# Fitting a minibinder to a metal-dependent hydrolase

The surface this 89-residue minibinder covers on its target, a metal-dependent hydrolase, centers on an exposed strand edge and a neighboring helix. The strand offers backbone hydrogen bonds, while the helix presents a nonpolar patch followed by a pair of arginines.

Target sequence: MSDDHHNQPPASALDAGDASPTPIEIIRSNRRKNTSSAQRIAGRIVVRVPAGLSPTQEQETVNNLLLALDRQTRRRTLNADRNLAERAAELNRRYFDARLKYNSIEYVTNQQRRYGSCTPATGSIRISDRLATMPPWVLDYVIVHELAHLREANHSPAFWKLVNRYPLAERARGYLIAVGMEEAELGVISDW

Starting binder: MKMQLVAQKIGPDNYSVIVEIDDGIFQLHGVTEDELKILIKVADDIQKKVKVPEGNAKLLFKILKKKLKDEMDKEYEKSLEKKIKNLSK

This is the structural model for those sequences.
């Protein structure tokens, strides 16, 4: 009966199901006032925090840094292949006659409520990593939406005319509303 | 080298900012909205102009903090000059 608690926790916390948990060393420094850090070094994680944090503050700081390391690893993994770039090239060909020019398209982990963004001046397109776990037809909508910003910066009638070339645009928009993603509306600055 | 900033609002005029540099994660506590705006600009400048060999995430973070402080000091000085001007007759 006591074994029920040991069958669940290690596999979900850091997605470390087949491997031993990465060792974590916490270093408390009197020189640090307003900064903390975490790095992977020689097969372990070293976390540096200010001395003088309460135990609760320290735990929260350590947990936030470990989550950030996990997001960094996830972002690198999601962008390790060319799947996103190949999808964008196909959608450009299909809906924009291969005429749109851009320099990069990548998954990012710093856009919590926005599904994507586009910086036409640099040709950079960013797709929220949340889309990687959604149906492909939703991801394709988001790619088309951001590609359209290369021609139309604002959500004008001309912009929507471009986006609506994608046959499932309305359905994908409904899906995104249902999962709580939308144009950024609250407290998160995600333009980077 | 690649740098990414992630900001989270945790209260009025109070942000926690995660700075990702290669394999290092750094956190700035107690960041105001004005500081955040400047931090974004400074981080972009560093990414374009500063080249530091891989494995030197700490050095790059130190450079980021120094440039942020320098730019905040400049903005503070501009603010004082405006207030003194507005108090003049």
């Amino acid at each position: 009966m006591s074994d029920d608690h040991h069958n669940q926790p290690p596999a979900s916390a850091l997605d470390a199901g087949d491997a031993s948990p990465t060792p974590i060393e916490i270093i408390r420094s009197n020189r640090r006032k307003n900064t903390s850090s975490a790095q992977r070094i020689a097969g372990r994680i070293v976390v540096r925090v200010p001395a003088g944090l309460s135990p609760t503050q320290e735990q929260e700081t350590v947990n936030n840094l470990l989550l950030a390391l996990d997001r960094q690893t996830r972002r690198r993994t999601l962008n390790a292949d060319r799947n996103l770039a190949e999808r964008a090239a196909e959608l450009n060909r299909r809906y924009f006659d291969a005429r749109l020019k851009y320099n990069s398209i990548e998954y990012v982990t710093n856009q919590q409520r926005r599904y994507g963004s586009c910086t036409p001046a640099t040709g950079s397109i960013r797709i929220s990593d949340r889309l990687a776990t959604m149906p492909p037809w939703v991801l394709d909508y988001v790619i088309v939406h951001e590609l359209a910003h290369l021609r139309e910066a604002n959500h004008s009638p001309a912009f929507w005319k471009l986006v609506n070339r994608y046959p499932l645009a309305e359905r994908a928009r409904g899906y995104l509303i249902a999962v709580g993603m939308e144009e950024a509306e609250l407290g998160v600055i995600s333009d980077w | 080298m690649k740098m990414q900033l992630v900001a989270q609002k945790i209260g009025p005029d109070n942000y926690s900012v995660i700075v990702e540099i290669d394999d290092g994660i750094f956190q700035l506590h107690g960041v105001t909205e004005d500081e955040l705006k400047i931090l974004i600009k400074v981080a972009d400048d560093i990414q374009k102009k500063v080249k530091v060999p891989e494995g030197n995430a700490k050095l790059l973070f130190k450079i980021l903090k120094k440039k942020l402080k320098d730019e905040m000091d400049k903005e503070y000085e501009k603010s004082l000059e405006k207030k003194i001007k507005n108090l003049s007759k």

Every structure here, like every gain, loss or tie, is a computational estimate rather than a measurement.

## Step 1: Q27L

Q27L is computed to be favorable and gives a new incumbent. Binder Gln27 only pairs its backbone with target Ser36; leucine keeps that bond and also rests against target Ser36 and Leu65. A nonpolar side chain probably suits this seam between strand and helix better than an amide.

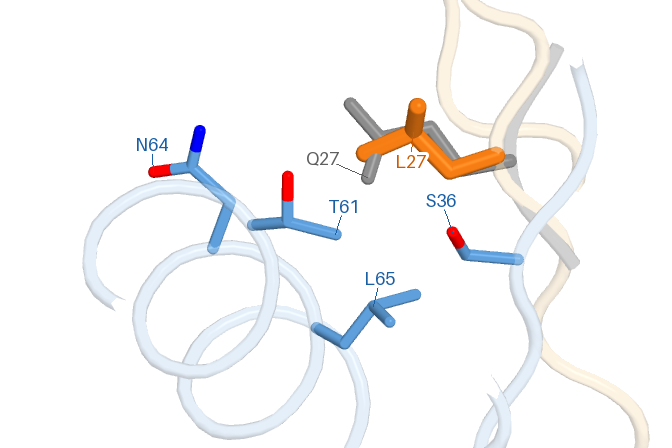
Q27L is shown with the old side chain gray, the new one orange, and target Ser36, Thr61, Asn64 and Leu65 blue. In every panel, a dashed line is a polar contact in that particular model; a bond that most other predictions lack is treated as absent in the text.

## Step 2: I25M, K65R, D70E

Together, I25M, K65R and D70E are computed to be favorable, and all carry forward. Binder Met25 retains isoleucine's backbone bond to target Ala38 and its packing against Ala68, Leu69 and Gln72. Binder Arg65 settles onto target Thr35, which lysine only grazes, while position 70 makes no lasting contact either way. Binder Ile18 and Glu20 also gain contacts, with target Leu65 and Gln72 respectively. Closer packing may explain the gain, but no edit is isolated.

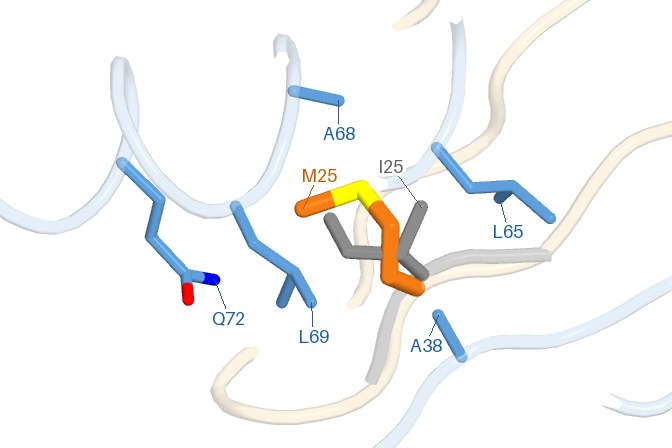
I25M appears beside target Ala38, Ala68, Leu69 and Gln72.

## Step 3: D23Y, H29Y, I40Y

D23Y, H29Y and I40Y are computed to be strongly unfavorable, leaving no reliable pose. In the incumbent, binder Asp23 forms a salt bridge with target Arg76, which tyrosine cannot replace. Binder His29 hydrogen-bonds to target Ser36 amid Pro50, Leu53 and Thr61, where a larger ring may not fit. Binder Ile40 has no stable contact to lose.

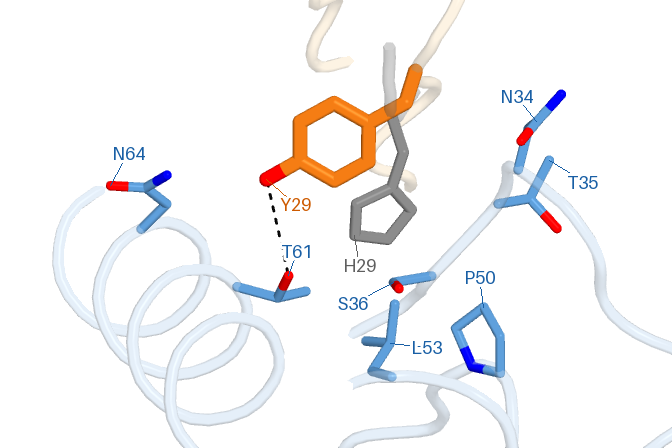
H29Y is drawn among target Asn34, Ser36, Pro50, Leu53 and Thr61.

## Step 4: L5V

The computed effect of L5V is unfavorable. Neither side chain holds a target contact here, yet the pose shifts, costing binder Ile18 its contact with target Leu65 and binder His29 its hydrogen bond to target Ser36. The effect seems indirect.

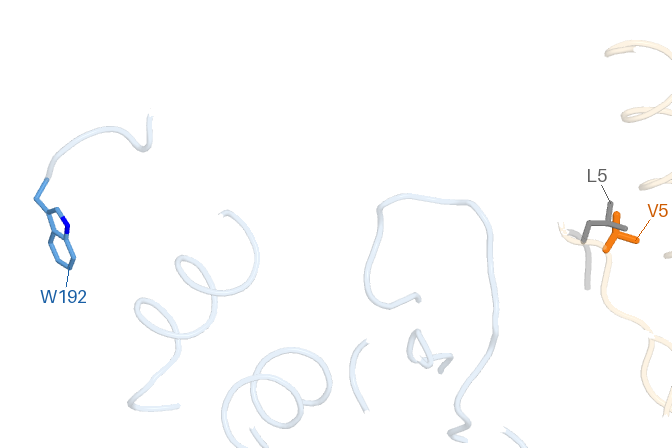
L5V is shown with target Trp192.

## Step 5: Q8K

Q8K is computed to be unfavorable. Binder Gln8 hydrogen-bonds to target Asn64, whereas lysine merely brushes it. An amide, able to both donate and accept, is plausibly the better partner for asparagine.

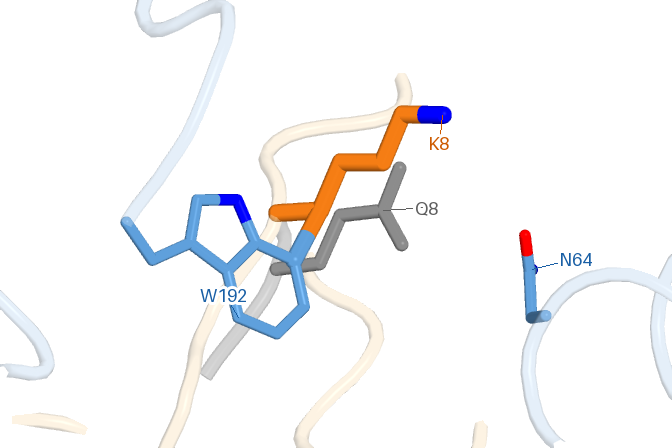
Q8K appears with target Asn64 and Trp192.

## Step 6: L5A, L27M, R65K

L5A, L27M and R65K are computed to be neutral, so the incumbent stays. Binder Met27 keeps leucine's contact with target Leu65 and adds packing against Ser36 and Thr61. Binder Lys65 largely lets go of target Thr35, and position 5 remains out of contact. Gains and losses may cancel.

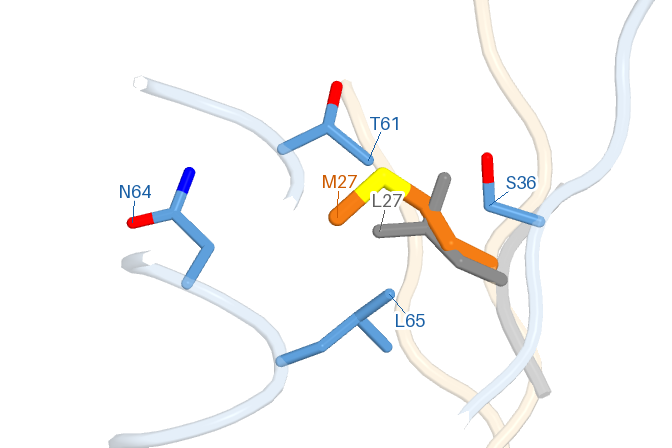
L27M is drawn beside target Ser36, Thr61 and Leu65.

## Step 7: G24K

For G24K, the computed result is unfavorable. Binder Gly24 has no stable contact; lysine reaches target Gln39, but the pose shifts. Binder Ala43 and Asp44 meet target Trp192, while binder Ile18 and His29 lose target Leu65 and Leu53 respectively. Glycine's backbone freedom may matter at the start of the pairing strand.

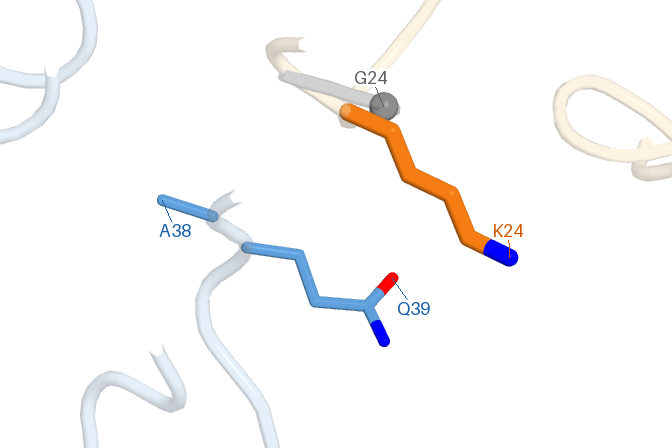
G24K is shown near target Ala38 and Gln39.

## Step 8: Q4M

Q4M is computed to make little difference and is not kept. Binder Gln4 skims target Arg75, Val108 and Thr109; methionine skims Arg75, Asn110 and Asp191. Apparently one marginal fit replaces another.

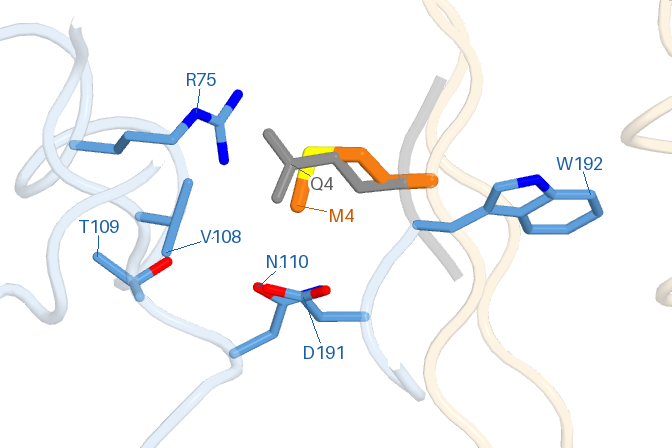
Q4M appears among target Arg75, Val108, Thr109, Asn110 and Asp191.

## Step 9: S16D, T32S, K67Y

Combining S16D, T32S and K67Y is computed to be favorable, and all three join the incumbent. Binder Tyr67 gains a backbone hydrogen bond to target Thr35 that lysine lacks. Binder position 16 loses a glancing contact with target Asn64, and position 32 stays uninvolved.

The pose also shifts. Binder Gln4 meets target Thr109, binder Ala7 bonds to target Gln111, and binder Glu20 gains a salt bridge to target Arg76, although binder Lys2 loses its bridge to target Glu106. This reseating may supply the benefit, but no single edit can claim it.

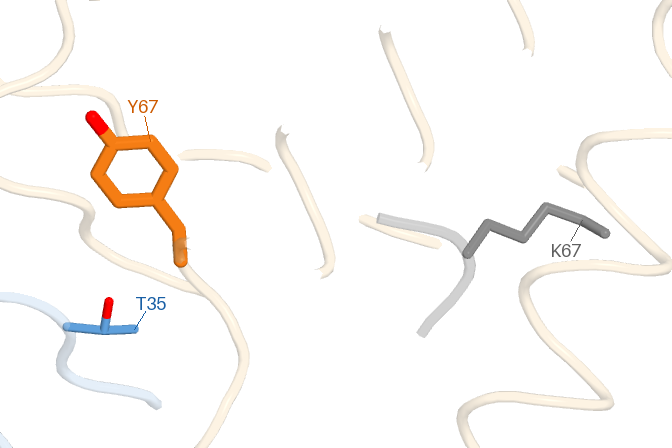
K67Y is shown at target Thr35, with the old binder laid onto the new pose.

## Step 10: I18R, L27Y, L36V

I18R, L27Y and L36V are computed to be highly unfavorable, with no dependable placement of the binder. All three original residues make packing contacts: Ile18 with target Asn64 and Ala68, Leu27 with target Thr61 and Leu65, and Leu36 with target Trp192. Added charge, extra bulk and shorter reach, respectively, could each spoil that fit.

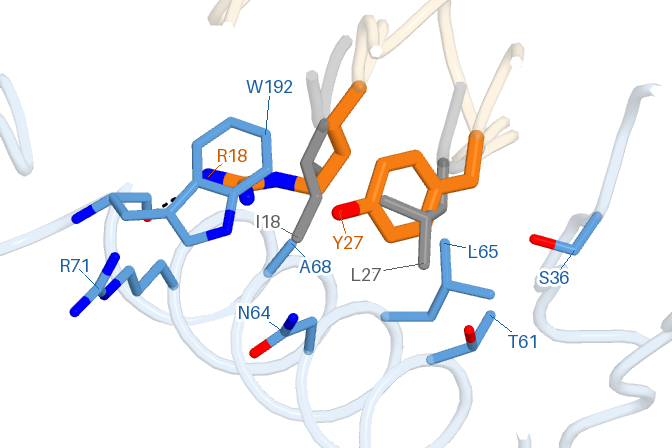
L27Y and I18R are drawn with target Thr61, Asn64, Leu65 and Ala68.

## Step 11: L5S, E33G, Y67M

The computed outcome of L5S, E33G and Y67M is neutral, and the incumbent stands. Binder positions 5 and 33 lose contact with target Gln111 and Trp192 respectively, perhaps offset by binder Lys48 reaching target Thr119 and Ser124. Binder Met67 keeps the backbone bond to target Thr35, so that bond needs no aromatic ring.

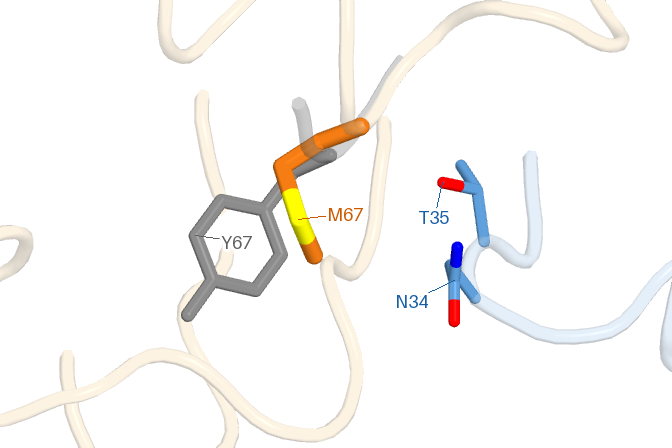
Y67M appears beside target Asn34 and Thr35.

## Step 12: E20V, I40M, D44E

E20V, I40M and D44E are computed to be severely unfavorable; no trustworthy complex emerges. Binder Glu20 engages target Gln72, Arg75 and Arg76 through polar bonds that valine cannot make. That loss is a likely cause, although the other edits could disturb binder Ile40's packing against target Gln111 and Trp192, or binder Asp44's salt bridge to target Arg114.

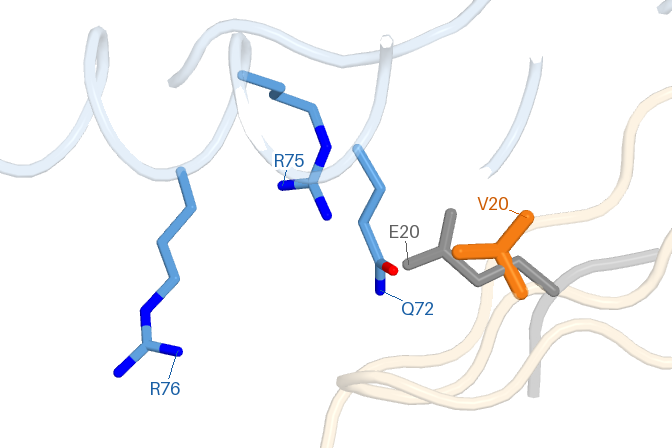
E20V is shown with target Gln72, Arg75 and Arg76.

## Step 13: L27H, D44Q, Y67T

With L27H, D44Q and Y67T, the computed effect is strongly unfavorable and the pose uncertain. Binder His27 brings polarity to leucine's seat on target Leu65, and binder Gln44 lacks the charge that pairs with target Arg114. Threonine might also unsettle the binder helix that bonds to target Thr35. Their contributions cannot be separated.

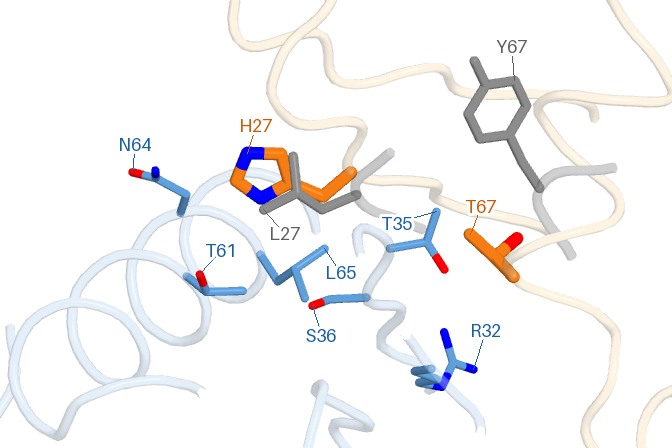
L27H and Y67T appear with target Thr35, Ser36, Thr61 and Leu65.

## Step 14: E20R, Q47R, K48R

E20R, Q47R and K48R are computed to be very unfavorable, yielding no convincing pose. Reversing binder Glu20's charge probably repels target Arg75 and Arg76. In the incumbent, binder Gln47 bonds to target Thr109 and Ser124, and binder Lys48 already lies near target Arg114 and Arg126, so arginines may fit poorly there too.

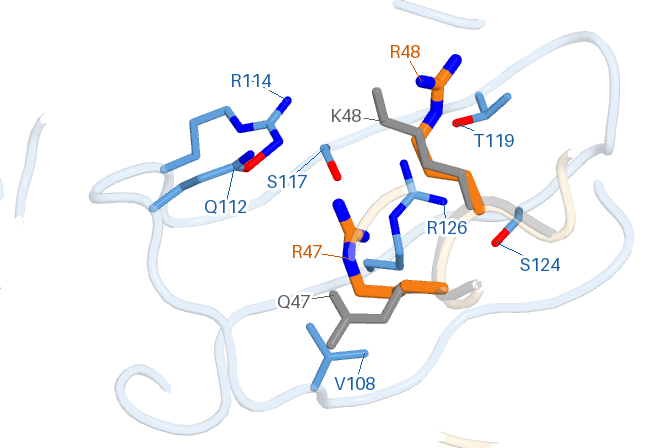
Q47R and K48R are laid onto the earlier design's pose beside target Val108, Arg114, Ser124 and Arg126.

## Step 15: L28Q

L28Q alone is computed to be strongly unfavorable. Binder Leu28 rests against target Thr35, whereas glutamine only grazes Asn34 and Thr35. Farther away, binder Asp44 loses target Arg114, and binder Gln47 loses its bonds to target Thr109 and Ser124. Leucine may therefore help position the binder's first helix as well as its strand.

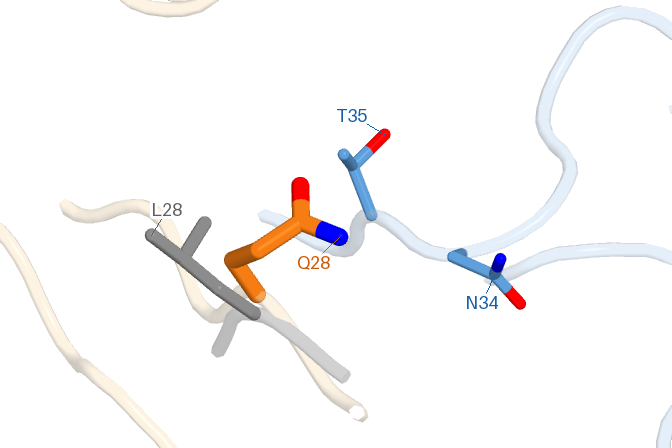
L28Q is drawn beside target Asn34 and Thr35.

## What this target wants

The best design comes from step 9, carries Q27L, I25M, K65R, D70E, S16D, T32S and K67Y, and is computed to be far more favorable than the start, with a confidently predicted interface.

Final binder: MKMQLVAQKIGPDNYDVIVEIDDGMFLLHGVSEDELKILIKVADDIQKKVKVPEGNAKLLFKILRKYLKEEMDKEYEKSLEKKIKNLSK

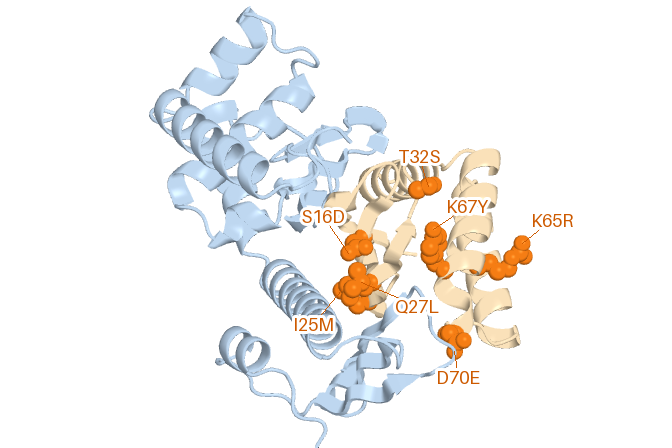
The final complex shows the target pale blue, the binder pale orange, and side chains changed from the start as orange spheres.

The predictions favor a binder strand whose positions 25, 27 and 29 pair with the backbone of target Ala38, Ser36 and Asn34. Nonpolar side chains support it: binder Ile18, Met25 and Leu27 against the target helix, and binder Leu28 against target Thr35. Methionine appears tolerable at 27, and glycine is preferred to lysine at 24.

Around that center, they favor acidic binder residues facing target arginines: Glu20 and Asp23 at the Arg75–Arg76 pair, and Asp44 at Arg114, though one neutral variant loses that last bridge. Binder Leu36 and Ile40 cover target Trp192, and glutamine suits binder position 8 better than lysine.

They argue against glutamine at binder position 28 and valine at 5. Less certainly, because those edits come in groups, they also disfavor polar rings at 27 and removing or reversing the charge at 20.